# Side-chain substitutions in a minibinder against an XRE family regulator

The binder covered a surface formed by the target's N-terminal helices and loops and a patch farther along the chain, where aromatic and aliphatic side chains lay among charged ones. The target was an XRE family transcriptional regulator from Alphaproteobacteria, and the binder was a three-helix, 79-residue miniprotein.

Target sequence: MSEFSQPFASVWDAIEETPEEAEHMKLRAALMRTITQHVRDELLQRQGLSQSDAAQRLGMTQPRLSDLLRGKIGLFSIDALVGIGAKAGMRFEITPITHHAA

Starting binder: SPDDRPVSELTIRFFIEGGRRLLERDDILPRDRRLLRRDVRRLRAAFDSGSPRLNRFANRLRRRLRRDFGGWLEEVAAQ

Backbone model:
């Protein structure tokens, strides 16, 4: 148990029961990761806002922002993440990847 | 039942190691840390002993990781 190699391309392939659920969570996690990084870099670092002030800017409570920053993805739907990103000044471009039957 | 869904040995080892790496963070809220530590300990003990409750504990840790640690799990797994 002291040595373990990571055998999954994504943690969501390990966590979710179906490929469809895993792909949903991969997108959800990518949105959360990108938004969280932007909040840290832009609001907390560059603008120097406290978490309380950043939460107010994003239209949420400080505890909810704390949950976001801690990666509690179960608490943030894709709809919620898109809205948070917009309030953070972000725009998202979507480029589909062609799926080939394996 | 969902709690009895079979979980492969590979996945169980991944959950235990992911949980262990998460517990090394110093910024986990105290309640979240207590619950994660409990779930990891129970799964590891069941895995080592061949317990008939193995799948139940594996699915409990899976749900904890999914709900409370998904974003951080991605970070620690990428290392």

All structures and binding effects here were computed, and only experiments could confirm them.

## 1. L29I and A77G

With L29I and A77G, the modelled interaction became much weaker than that of the starting design. In the binder's loop, isoleucine lay against target Arg70 as leucine had, while position 77 in helix 3 stayed marginal. These contacts explained little, though glycine may have destabilized the helix.

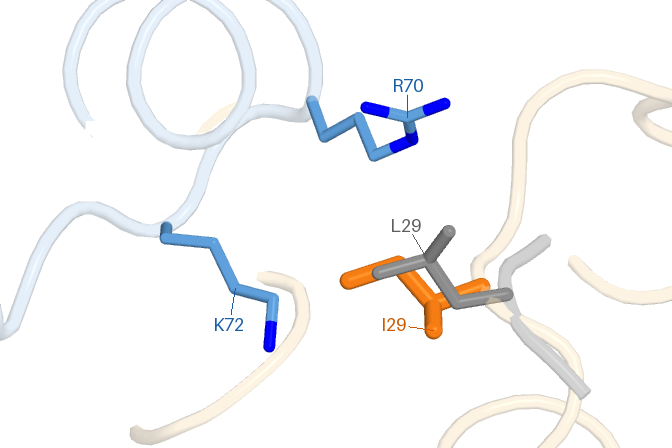
L29I beside target Arg70 and Lys72, with the old side chain gray, the new one orange and target residues blue. Only one of the repeated predictions is pictured each time, with dashes for its possible hydrogen bonds; a bond that most other predictions lack is treated as absent in the text.

## 2. F14L and R67I

The calculation disfavored F14L with R67I. In helix 1, binder Phe14 had touched target Phe4, Gln6, Phe8, Val11 and Ala14, whereas leucine reached only Val11, suggesting that this broad patch suited a ring. Binder position 67 also lost its backbone hydrogen bond to target Gly74, and the binder shifted.

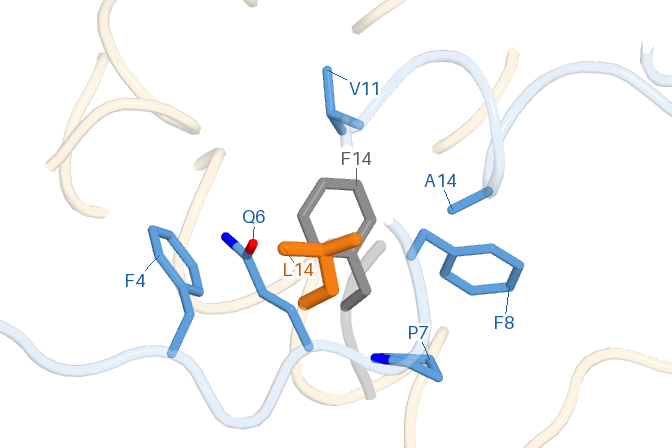
F14L with target Phe4, Phe8, Val11 and Ala14.

## 3. R67P and L73V

R67P and L73V were predicted to weaken binding greatly. The mutant could not be placed reliably on the target. Proline probably disrupted helix 3 where its backbone had bonded to target Gly74, and valine may have fitted target Val11 less well than binder Leu73 had.

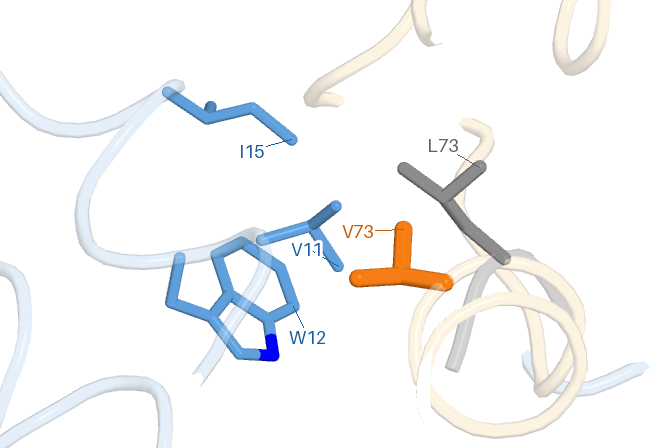
L73V near target Val11, Trp12 and Ile15.

## 4. T11R and A77Q

T11R and A77Q were predicted to strengthen binding, and this mutant replaced the starting design as the running best. Both original residues had only grazed the target. Binder Arg11 now rested on target Phe8, hydrogen-bonded to the backbone of Ala14 and Ile15, and formed a salt bridge with target Glu17. Binder Gln77 lay against target Phe4, Ser10 and Val11 and bonded to the backbone of Phe8 and Val11. Longer polar side chains apparently suited this exposed main chain, though their separate contributions were unknown.

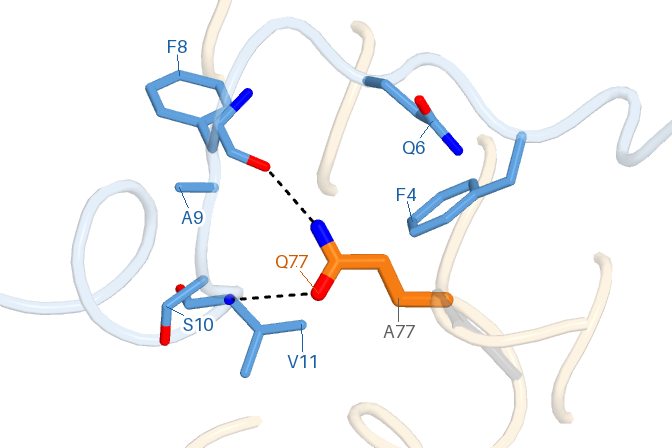
A77Q among target Phe4, Phe8, Ser10 and Val11.

## 5. L29A and D68T

The modelled interaction got weaker with L29A and D68T. Alanine gave up most of the loop's contact with target Arg70, which may have outweighed new packing between binder Thr68 and target Lys72. Binder Arg11 also lost its bonds to target Ile15 and Glu17.

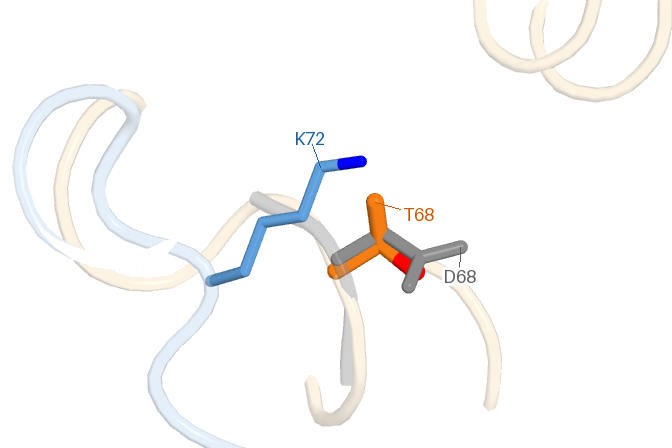
D68T next to target Lys72.

## 6. R62H and W72D

R62H with W72D, both in helix 3, was strongly disfavored by the calculation. Histidine stayed on target Ile15 and bonded to its backbone, but lacked arginine's salt bridge to target Glu17. Aspartate scarcely reached target Arg70, against which tryptophan had packed, despite its complementary charge. Either loss could have been responsible.

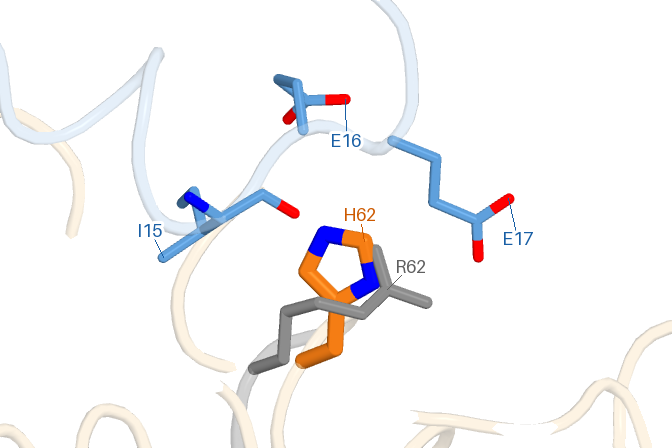
R62H alongside target Ile15, Glu16 and Glu17.

## 7. G71M and E74D

G71M and E74D left predicted binding essentially unchanged and were not kept. Methionine traded a backbone hydrogen bond to target Gly71 for packing against target Ala29, Met32, Arg33, Gly71 and Ile73. The shorter acid at binder position 74 kept the salt bridge to target Arg33 but lost the hydrogen bond to Trp12. Gains and losses may have cancelled.

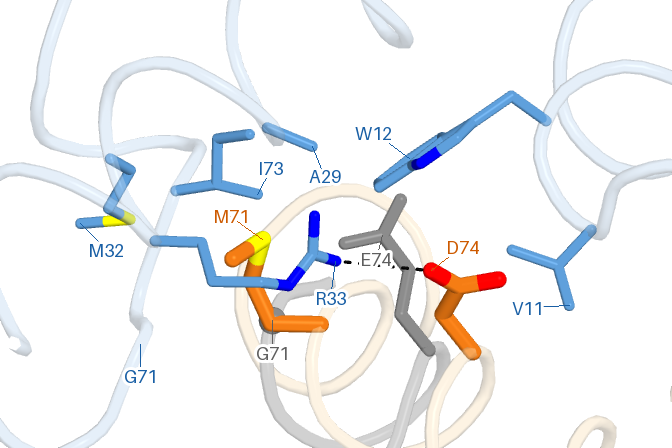
G71M and E74D with target Trp12, Ala29, Met32, Arg33, Gly71 and Ile73.

## 8. R11G and R66K

Together, R11G and R66K were predicted to weaken binding. In helix 3, lysine preserved arginine's packing on target Ile15, Glu16 and Met25 and its salt bridge to Glu16. Glycine lost the bonds to target Ala14, Ile15 and Glu17, making it the likelier cause.

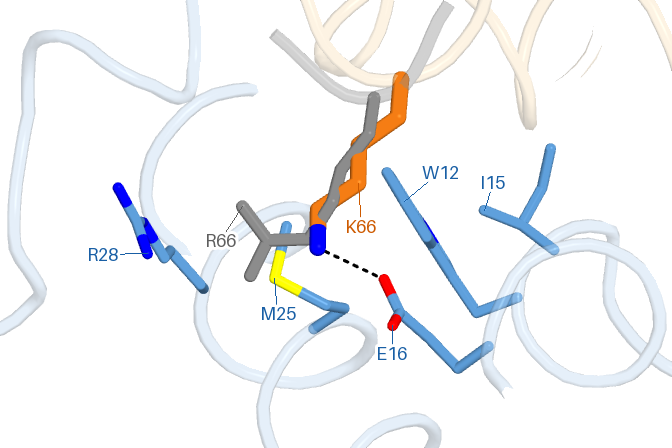
R66K among target Trp12, Ile15, Glu16 and Met25.

## 9. I28V and R66P

The calculation heavily disfavored I28V with R66P. Proline touched target Trp12 and Ile15 but lost Met25 and the Glu16 salt bridge. Having no amide hydrogen, it may also have distorted helix 3. Valine in the loop lost only a faint contact with target Arg70.

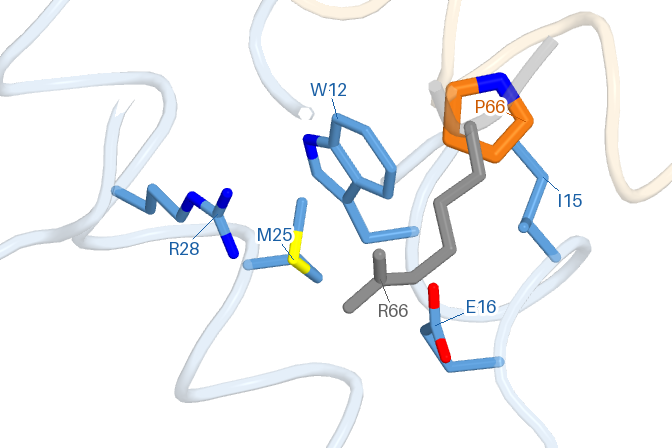
R66P with target Trp12, Ile15, Glu16 and Met25.

## 10. G71P and V76I

With G71P and V76I the modelled interaction got stronger, and both were carried into the running best. Proline exchanged glycine's backbone hydrogen bond for packing on target Gly71 and Ile73, while isoleucine settled against target Phe4, which valine had only brushed. Binder Arg62 and Arg67 gained hydrogen bonds to the backbone of target Ile15 and Ile73, respectively. Added nonpolar contact or a stiffer backbone could have accounted for the gain.

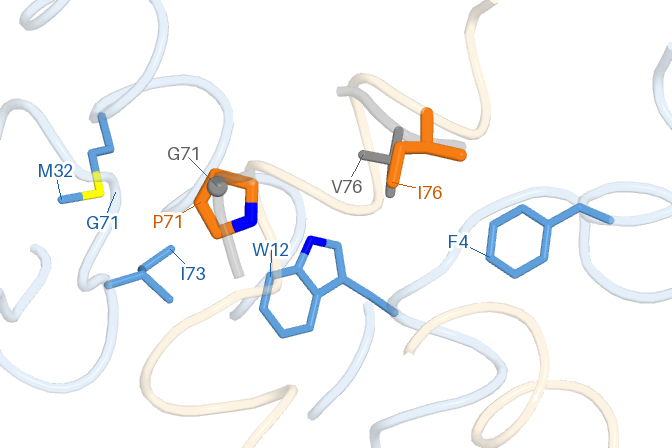
G71P and V76I near target Phe4, Gly71 and Ile73.

## 11. R21I and R62Y

R21I and R62Y made the modelled interaction far weaker. Tyrosine hydrogen-bonded to target Glu16 but abandoned arginine's contacts with target Ile15 and Glu17, including the salt bridge. Binder Phe14 and Phe15 lost packing on target Phe8 and Ala14, respectively. Binder Arg21 in helix 1 had been peripheral, so position 62 seemed the more important change.

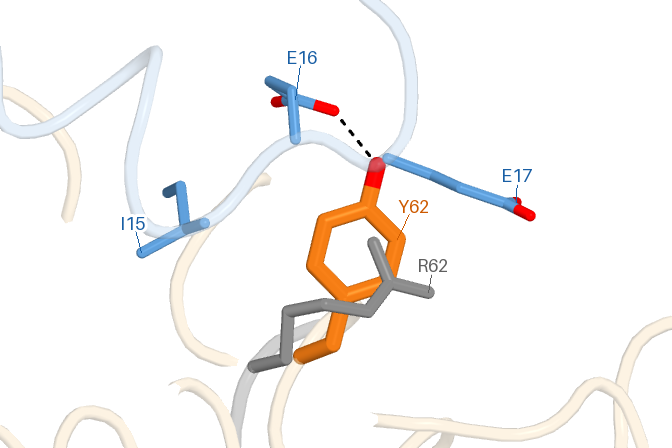
R62Y beside target Ile15, Glu16 and Glu17.

## 12. I28T and L29F

The loop substitutions I28T and L29F were disfavored by the calculation. Phenylalanine still lay on target Arg70, but threonine made no lasting contact, and the backbone hydrogen bond between binder Asp27 and target Arg70 disappeared. The loop may have fitted less closely.

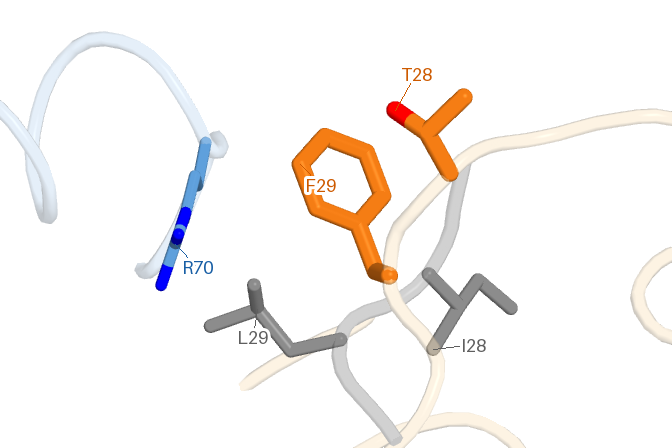
L29F and I28T with target Arg70.

## 13. R11K and L29E

R11K with L29E was predicted to weaken binding. Lysine bonded to the backbone of target Glu16 instead of Ala14 and Ile15. Glutamate gained a salt bridge to target Arg70, but that arginine lost its hydrogen bond with binder Asp27 and its packing with binder Trp72. The new charge pair apparently did not repay these losses.

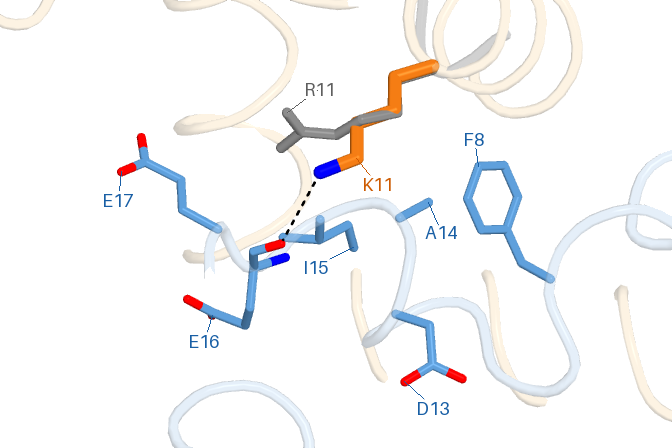
R11K near target Phe8, Ala14, Ile15 and Glu16.

## 14. E17F and R62M

For E17F with R62M, the modelled interaction weakened sharply. Binder Glu17 in helix 1 had rested on target Phe4, yet phenylalanine found no stable contact. Methionine kept the packing on target Ile15 but lost the hydrogen bond to its backbone and the salt bridge to target Glu17, suggesting that packing alone was insufficient there.

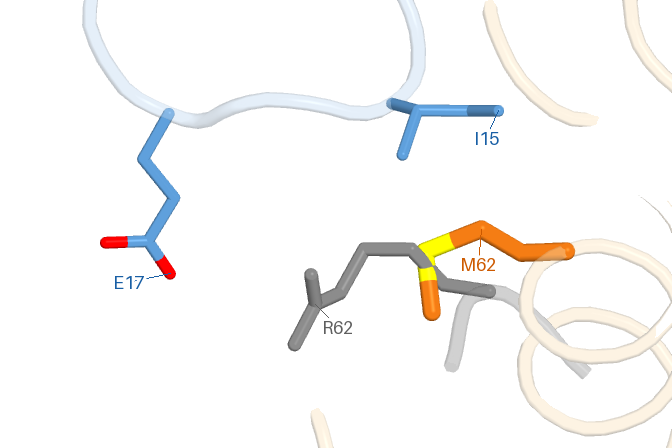
R62M next to target Ile15 and Glu17.

## 15. R21Q and N59Q

The calculation was largely indifferent to R21Q and N59Q, so the running best stood. Binder Gln21 met target Phe4, and binder Gln59 in helix 3 hydrogen-bonded to target Glu17. That glutamate lost its salt bridge with binder Arg5, so it may simply have changed partners.

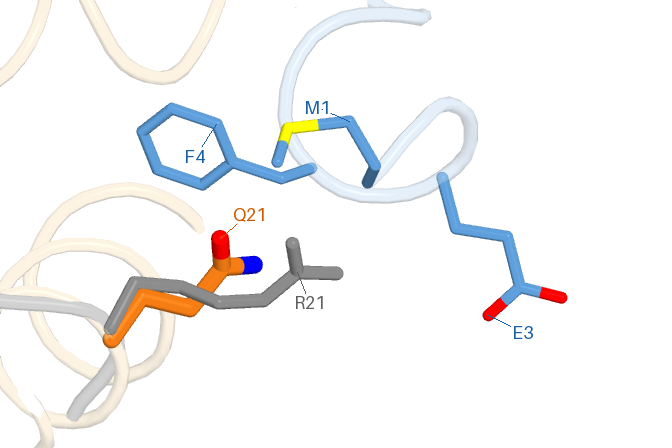
R21Q with target Met1, Glu3 and Phe4.

## 16. R66V and L73K

R66V and L73K were predicted to weaken binding severely. No dependable model of the complex emerged. Valine could not have retained the salt bridge to target Glu16, and lysine put a charge where leucine had met the nonpolar target residues Phe4 and Val11. Both were plausible causes.

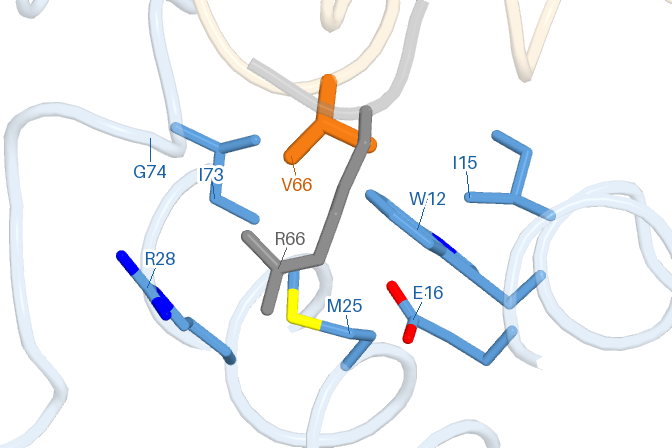
R66V near target Ile15, Glu16, Met25 and Arg28.

## 17. L35E and R62K

With L35E and R62K, the modelled interaction stayed about the same, and neither was adopted. Binder position 35 in helix 2 made no persistent target contact in either form. Lysine lost the hydrogen bond to target Ile15 but kept the packing there and the salt bridge to target Glu17. Histidine, tyrosine and methionine had all lost that bridge, which pointed to positive charge as the useful feature at position 62.

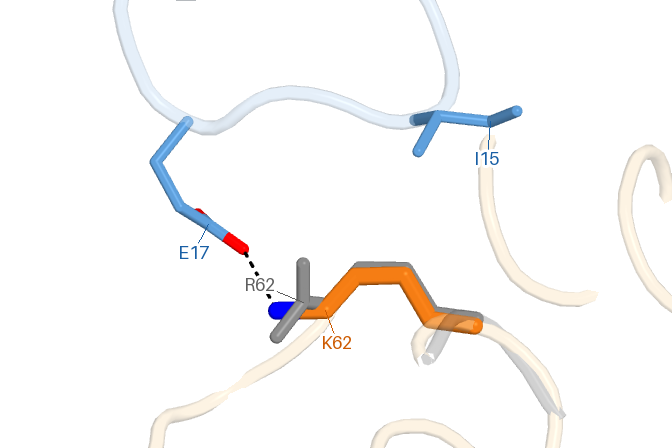
R62K beside target Ile15 and Glu17.

## 18. L10R and E74H

L10R and E74H were strongly disfavored by the calculation. Histidine still touched target Arg33 but lost the salt bridge to it, along with the hydrogen bond and packing with target Trp12. In helix 1, arginine covered target Pro7 and Phe8 as leucine had, although its charge may have suited that nonpolar patch poorly.

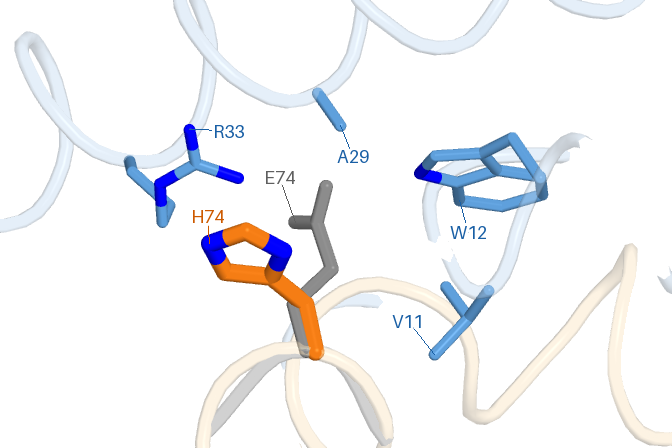
E74H among target Val11, Trp12, Ala29 and Arg33.

## The final design and the target's preferences

The best design was mutant 10, carrying T11R, G71P, V76I and A77Q. Its predicted binding was much stronger than that of the starting design, and its interface was modelled with confidence.

Final binder: SPDDRPVSELRIRFFIEGGRRLLERDDILPRDRRLLRRDVRRLRAAFDSGSPRLNRFANRLRRRLRRDFGPWLEEIQAQ

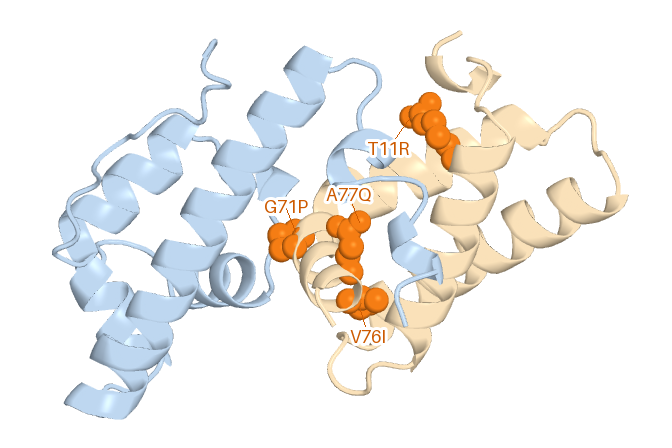
The final complex, with the target pale blue, the binder pale orange and the substituted side chains as orange spheres.

Because substitutions came in pairs, preferences at single positions remained inferences. Over the target's nonpolar stretch from Phe4 to Ile15, the predictions favored hydrophobic binder residues: Leu10, aromatic Phe14, Leu73 and Ile76. They also favored long polar side chains, binder Arg11 and Gln77, that reached the backbone of the same stretch.

Around this patch, the predictions favored arginine or lysine at binder position 62 for target Glu17, a long basic residue at 66 for target Glu16, and an acid at 74 for target Arg33. Binder Leu29 and Trp72 suited target Arg70, and binder Pro71 suited target Gly71 and Ile73.

The calculation disfavored mutants that removed those charge pairs, put proline at binder position 66 or 67, put glycine at 11 or 77, or introduced charge at 10, 29, 72 or 73.